# Mutating a nanobody against a Planctomycetota transcriptional regulator

Target, a transcriptional regulator from Planctomycetota (possibly one domain of it): MLPVVELVRTLRLQAMIRGYRFVTKIWVSVGRETGMPVDQYRHALSMELSGELFENCQIDCVEDDGAEIKLDRMEGILVLPKCSS

Starting nanobody: QVQLVESGGGLVQAGGSLRLSCAASRRTLRRYNMAWFRQAPGKEREFVAKILWSGGSTTYGDSVKGRFTISRDKGKNTVYLQMDSLKPEDTAVYYCAAFRDPSTIRLEADPIYWGQGTQVTVSS

Predicted complex (target, then binder):
């Protein structure tokens, strides 16, 4: 259960400190020992990633042999001109 | 590993000034961006200021712009936050952070390092 909200909180903190305008892709590992099906987690995560920051965010969820759900990588677009004429 | 130690917090009257320091204890911060955040009780952690390792560009949160100044020494091992015109709403625990900014962030290789925090209390 549990860690979707915390993972999204981590993403928002990372984006904030690094100056991301948009998060474009994230990579998440779902440990087999958690008992969480990867597709179920990915769906729950996609529902929690709301707002402009995540509007077009790709989610790459894979299973590993661990006991955790981890945010492994992220990519985004840094501060760019917001208004174009 | 990077270990950050904040200092300089304390009690100060409104309108006063305080200078916070943040230093790495075991390794140089030359290629790290540095930032200050603060957290008041019951609130989420708030961005205060950031200074980039390359070029020294600074960014400030709206609530502190014009009153706070971030800087770092030439050895790039200590970062400072000069806080002027302090208000009671500036009361918080202040945290120093160090981080790199690769184009793709790998969380295990490029974590954000946080200090333990230093208390700043501004009395009215």
């Amino acid at each position: 259960m549990l860690p979707v909200v915390e993972l999204v909180r981590t993403l928002r903190l990372q984006a904030m400190i690094r100056g991301y305008r948009f998060v474009t892709k994230i990579w998440v590992s779902v440990g087999r020992e958690t008992g969480m099906p990867v597709d179920q987690y990915r769906h729950a995560l996609s529902m929690e990633l709301s707002g402009e920051l995540f509007e077009n965010c790709q989610i790459d969820c894979v299973e590993d042999d661990g006991a955790e759900i981890k945010l492994d990588r992220m990519e985004g677009i840094l501060v760019l001109p917001k208004c174009s004429s | 590993q990077v270990q950050l130690v904040e200092s300089g917090g304390g009690l100060v009257q409104a309108g006063g000034s305080l200078r916070l320091s943040c230093a790495a204890s075991r390794r140089t911060l030359r290629r790290y961006n540095m930032a200050w955040f603060r957290q008041a009780p019951g609130k989420e952690r708030e961005f205060v200021a950031k200074i980039l390792w390359s070029g020294g560009s600074t960014t400030y949160g709206d609530s502190v712009k014009g009153r706070f100044t971030i800087s770092r020494d030439k050895g790039k091992n200590t970062v400072y936050l000069q806080m002027d015109s302090l208000k009671p709403e500036d009361t918080a625990v202040y945290y120093c952070a160090a981080f790199r900014d690769p184009s793709t962030i790998r969380l295990e290789a490029d974590p954000i390092y946080w200090g333990q925090g230093t208390q700043v209390t501004v009395s009215s």

The site on the target combines helical residues (Gln14, Met16, Ile17, Arg18), strand residues (Trp27, Leu71 through Gly76, Leu78) and loop residues (Gly19, Tyr20, Lys82). Numbering is sequential along each chain and follows no antibody scheme.

All structures and outcomes here are computed estimates of the interface, and none has been checked by experiment. Each mutant is made from, and compared with, the current lead, initially the starting nanobody.

## 1. F99L + R100Y

With F99L + R100Y in CDR3, the mutant ranks lower. One mutation removes an aromatic ring and the other trades a positive charge for one. Neither this mutant nor the start docks reliably, so contacts cannot explain the difference.

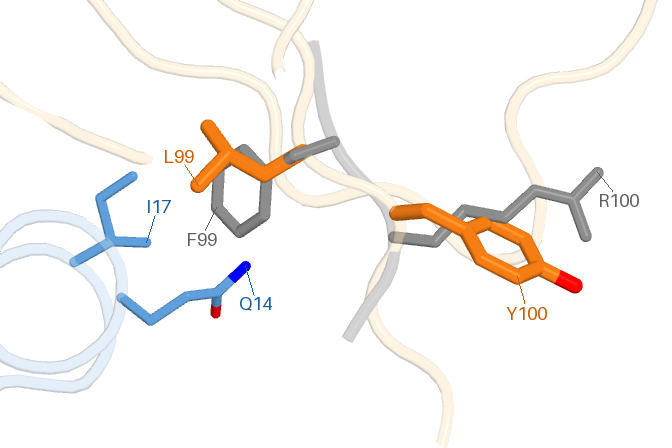
F99L + R100Y near target Gln14 and Ile17, with the old binder laid onto the new pose (old side chains gray, new ones orange, target residues blue). These views use one predicted model apiece and draw its polar contacts as dashes; the text goes by what most predictions agree on, which may be fewer bonds.

## 2. T104P

T104P is predicted to be deleterious. Proline restricts the CDR3 backbone, but the binding geometry is uncertain before and after, so the cause is unknown. The start remains the current lead.

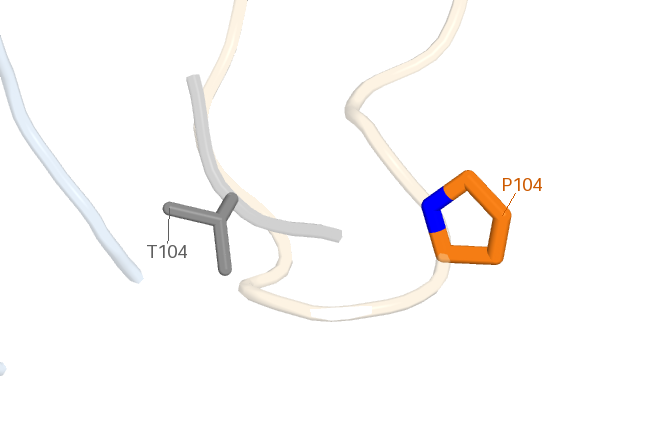
T104P, with the old binder laid onto the new pose and no target residue close enough to draw.

## 3. K50R + T104H

K50R + T104H improves predicted binding and becomes the current lead. A defined pose now emerges. In CDR2, Arg50 hydrogen-bonds to the backbone of target Met16 and lies against target Arg18. In CDR3, His104 rests on target Trp27 and Glu75 and hydrogen-bonds to the latter.

Histidine's flat, polar ring plausibly suits this aromatic and acidic patch, while arginine is a good donor to backbone carbonyls. Either mutation, or both, could account for the gain.

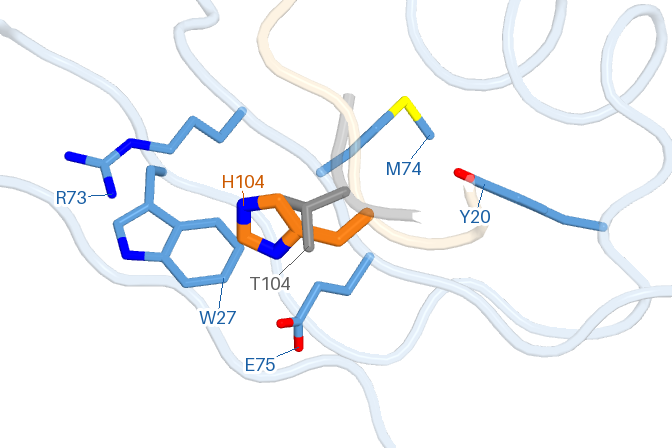
T104H with target Tyr20, Trp27, Arg73, Met74 and Glu75.

## 4. D110Y

After D110Y, predicted binding is weaker. Asp110 in CDR3 hydrogen-bonds to target Arg18 through its own backbone, and the mutant cannot be placed with confidence. Tyrosine has the same backbone atoms, so aspartate's small size or negative charge may be what supports this arrangement.

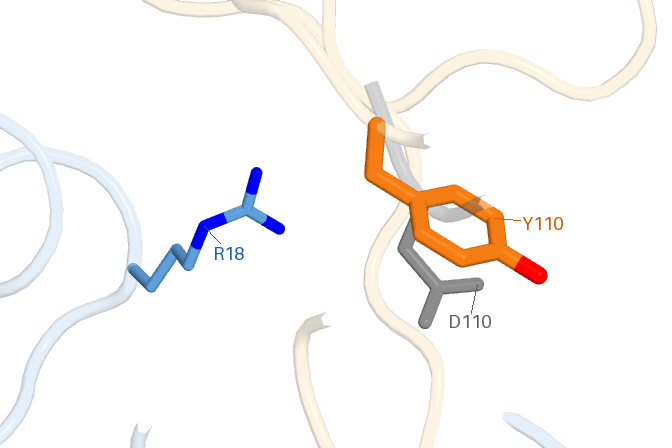
D110Y with target Arg18.

## 5. S103N + D110P

The S103N + D110P mutant ranks far lower. In the current lead, the main chain of Ser103 pairs with that of target Gly76, and the Asp110 backbone bonds to target Arg18. The mutant has no dependable pose. Proline may distort the loop, though the asparagine could also be responsible.

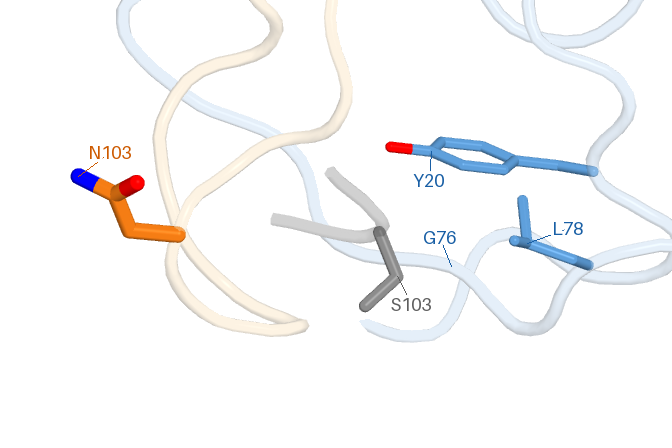
S103N with target Tyr20, Gly76 and Leu78, the mutant laid onto the earlier design's pose.

## 6. P102L + R106E

P102L + R106E is predicted to be beneficial, and both mutations carry forward. Binder residue 102 keeps its backbone hydrogen bond to target Tyr20. Binder Glu106 lies against target Arg73 as Arg106 did, without bringing like charges together. Relief of repulsion is a tempting explanation, but replacing proline also frees the backbone, and the two effects are not separated.

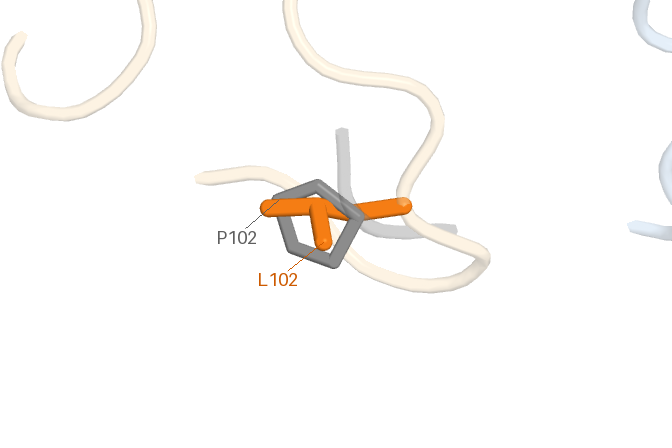
P102L, with no target residue near enough to draw.

## 7. L52E

With L52E in CDR2, predicted binding is much stronger, making this the current lead. Binder Leu52 sat against target Pro81, whereas Glu52 has no consistent partner.

Contacts also shift in CDR3. Ser103 takes over from Leu102 in making a backbone hydrogen bond to target Tyr20 and settles against target Leu78, while binder Arg100 loses its backbone bond to target Arg18. The gain may come from a better-seated loop, or from having a polar residue at a position with little to bury.

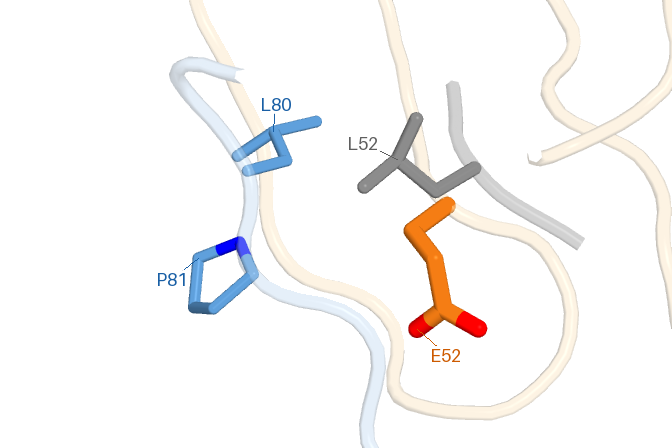
L52E with target Leu80 and Pro81.

## 8. R31E + I105L

R31E + I105L sharply reduces predicted binding. Residue 31 in CDR1 has no lasting target contact in either form. Binder Leu105, like Ile105, sits against target Arg18 and Met74 and pairs with the Met74 backbone.

Elsewhere, binder Glu44 gains a salt bridge to target Arg9, and the bond to target Tyr20 moves from binder Ser103 back to Leu102. These changes do not clearly explain so large a loss. Isoleucine's β-branching may better support a strand-like backbone, but R31E could contribute too.

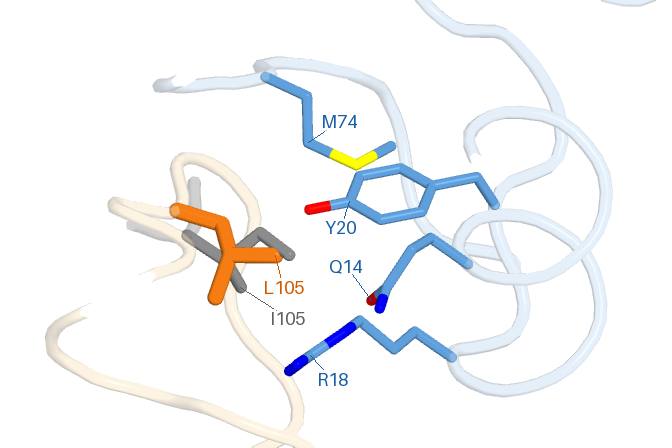
I105L with target Gln14, Arg18, Tyr20 and Met74.

## 9. I105Y + L107T + D110S

Combining I105Y + L107T + D110S is predicted to be strongly deleterious. In the current lead, Ile105 and Leu107 pair with the backbones of target Met74 and Asp72, respectively, and Leu107 nestles among target Gln14, Leu71 and Arg73. The mutant no longer docks convincingly. Extra bulk at 105, less hydrophobic surface at 107 and lost charge at 110 are all possible causes.

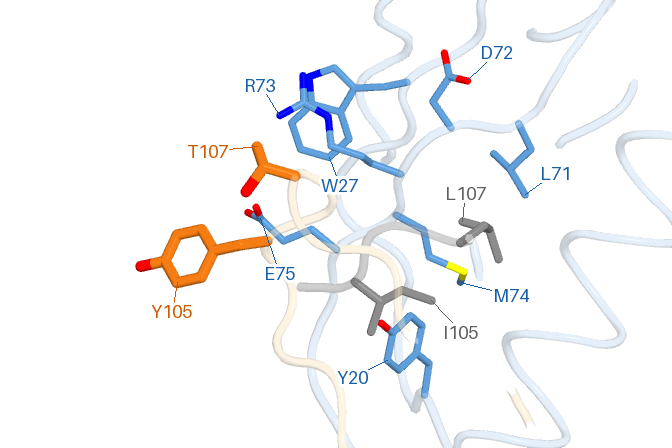
I105Y + L107T laid onto the earlier design's pose, with target Tyr20, Trp27 and Leu71 through Glu75.

## 10. I105S

I105S alone ranks far lower. The pose becomes uncertain, even though serine could in principle make the same backbone bond to target Met74. This suggests that the Ile105 side chain matters, probably by covering target Met74 and the aliphatic stem of target Arg18 while favoring an extended backbone.

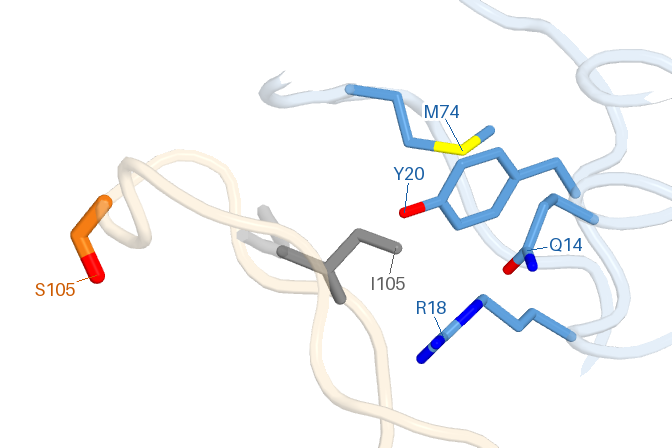
I105S laid onto the earlier design's pose, with target Gln14, Arg18, Tyr20 and Met74.

## 11. T58D + T59R

For T58D + T59R, predicted binding is reduced. Neither CDR2 threonine engages the target consistently, nor does Asp58, and Arg59 only grazes target Val79 and Leu80. Binder Leu102 regains its bond to target Tyr20, but binder His104 loses its hydrogen bond to target Glu75, so the cost may be indirect.

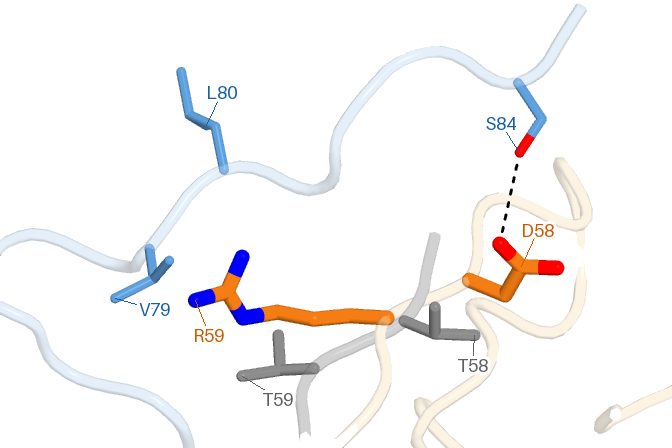
T58D + T59R with target Val79, Leu80 and Ser84.

## 12. T58I + I105Y + L107I

T58I + I105Y + L107I makes predicted binding much weaker. Binder Thr58 had no stable contact to lose, whereas Ile105 and Leu107 held the target strand at Met74 and Asp72. The mutant's placement is unreliable. Both replacements still offer nonpolar surface, so shape probably matters as well, although no single mutation can be blamed.

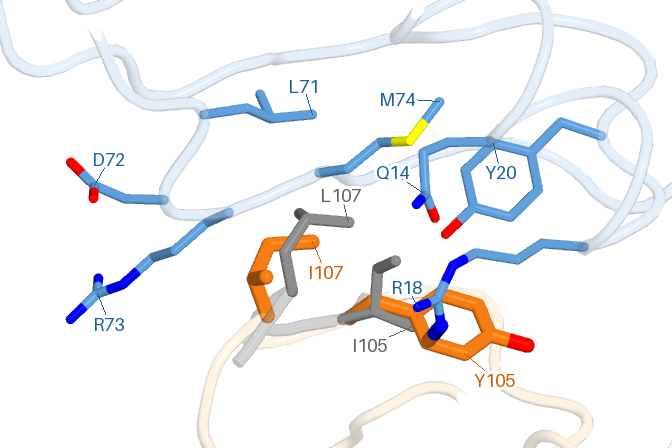
I105Y + L107I with target Gln14, Arg18, Tyr20 and Leu71 through Met74.

## 13. S103T + H104N + L107F

The S103T + H104N + L107F mutant ranks lower. Binder Thr103 keeps serine's contacts. Binder Asn104 hydrogen-bonds to target Arg73 and Glu75 but gives up histidine's contact with target Trp27.

The larger Phe107 extends its packing to target Asp72 and Met74, while binder Ile105 stops packing against Met74. The ring may be crowding its neighbor, a reminder that one residue touching more of the target need not improve the whole interface.

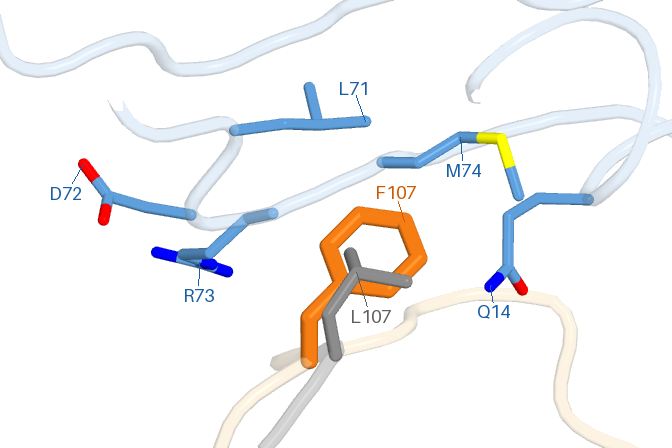
L107F with target Gln14 and Leu71 through Met74.

## 14. R50K + H104T

R50K + H104T restores two starting residues, and predicted binding is weaker. Binder Arg50 hydrogen-bonded to the backbones of target Met16 and Ile17, whereas Lys50 merely brushes target Arg18. Binder Thr104 lies against target Arg73 and Glu75, losing the Trp27 contact and the Glu75 hydrogen bond.

A new salt bridge from binder Glu106 to target Arg73 evidently does not compensate. The result agrees with mutant 3, again without separating the two positions.

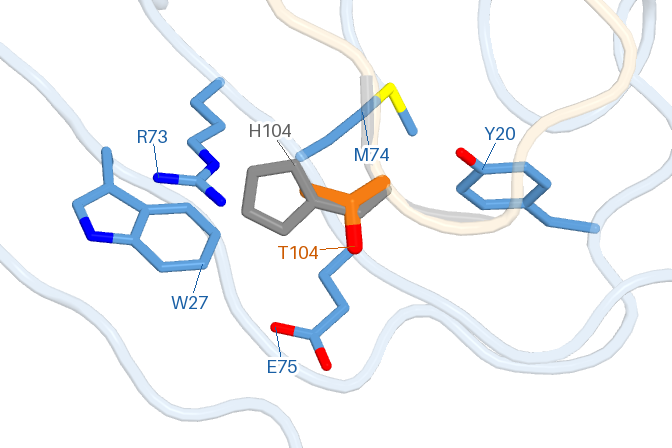
H104T with target Tyr20, Trp27, Arg73, Met74 and Glu75.

## 15. R50Y + D110H

With R50Y + D110H, predicted binding is greatly reduced. Binder Arg50 and Asp110 both made hydrogen bonds to the target's helical Met16 to Arg18 stretch, and no clear pose survives their replacement. Rings seem poor substitutes for these charged residues, at least in combination.

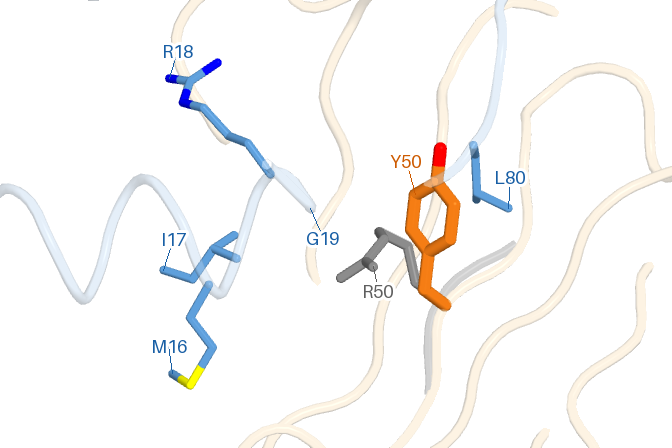
R50Y laid onto the earlier design's pose, with target Met16 through Gly19 and Leu80.

## 16. R50I

On its own, R50I is predicted to be highly deleterious. Isoleucine's side chain cannot donate arginine's hydrogen bonds to the backbone of target Met16 and Ile17, and docking becomes uncertain. Carbonyls near the end of a helix often lack partners, which may be why a long, positively charged donor suits this spot.

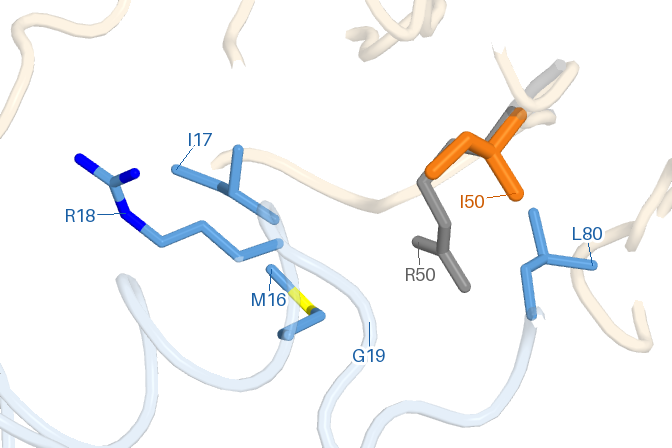
R50I laid onto the earlier design's pose, with target Met16 through Gly19 and Leu80.

## 17. R100K + L102A + E106R

R100K + L102A + E106R ranks higher and becomes the current lead. Before and after, binder residue 100 only skims target Arg18, and residue 102 only skims target Tyr20 and Leu78. Binder Arg106 again puts a positive charge against target Arg73, and binder Ile105 loses its packing with target Met74.

The contacts do not explain the gain. It does caution against crediting mutant 6 to charge matching alone.

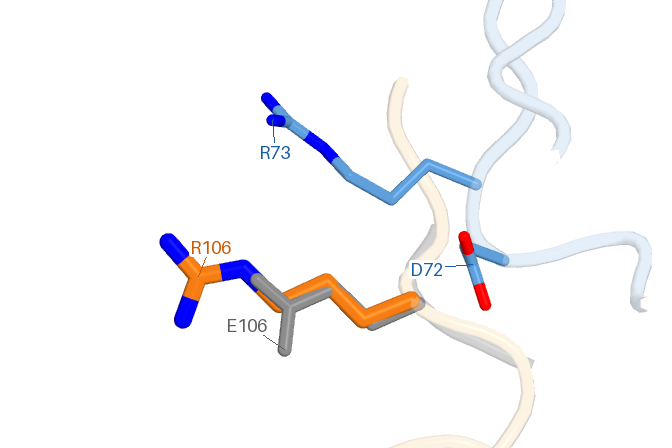
E106R with target Asp72 and Arg73.

## 18. I112G

I112G reduces predicted binding and is not kept. Binder Ile112 covered target Ile17 and Arg18, while glycine scarcely reaches Arg18. In the framework, Phe37 loses target Met16 and Ile17, and Trp114 also loses Ile17.

New contacts from binder Asn33 to target Ile17 and from binder Phe47 to target Leu13 do not make up the difference. Ile112 appears to hold together a hydrophobic cluster around the target helix.

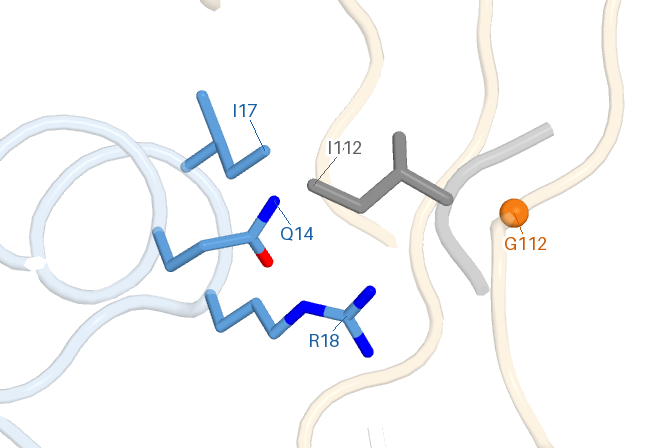
I112G with target Gln14, Ile17 and Arg18.

## The best design and what the target favors

The best design overall is mutant 17: QVQLVESGGGLVQAGGSLRLSCAASRRTLRRYNMAWFRQAPGKEREFVARIEWSGGSTTYGDSVKGRFTISRDKGKNTVYLQMDSLKPEDTAVYYCAAFKDASHIRLEADPIYWGQGTQVTVSS

It carries K50R + L52E + R100K + P102A + T104H, ranks far higher than the start and has a confidently predicted interface.

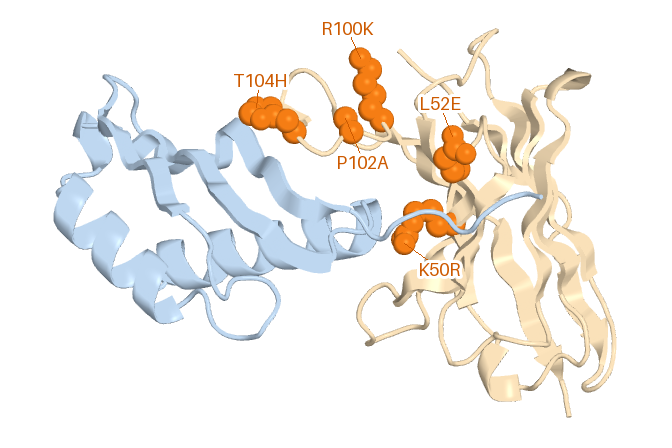
The whole final complex, with the target pale blue, the binder pale orange and side chains that differ from the start as orange spheres.

The predictions favor a CDR3 that runs alongside the target strand, with binder Ser103, Ile105 and Leu107 pairing with the backbones of target Gly76, Met74 and Asp72. They prefer aliphatic side chains of a particular shape, isoleucine at 105 and leucine at 107. At 104 they favor a polar ring such as histidine, which meets both target Trp27 and Glu75.

At the target helix, they favor hydrophobic cover for Ile17 from binder Phe37, Phe99, Ile112 and Trp114, along with aspartate at binder position 110 beside target Arg18. In CDR2, the preferred residues are arginine at 50, a donor to the helix backbone in earlier leads, and glutamate over leucine at 52. Binder positions 100, 102 and 106 look more permissive, with no established charge preference at 106.

The clearest changes to avoid, each predicted to be deleterious on its own, are isoleucine at 50, proline at 104, serine at 105, tyrosine at 110 and glycine at 112. Aromatic residues at 105 or 107 also fare poorly, though they were tried only alongside other mutations.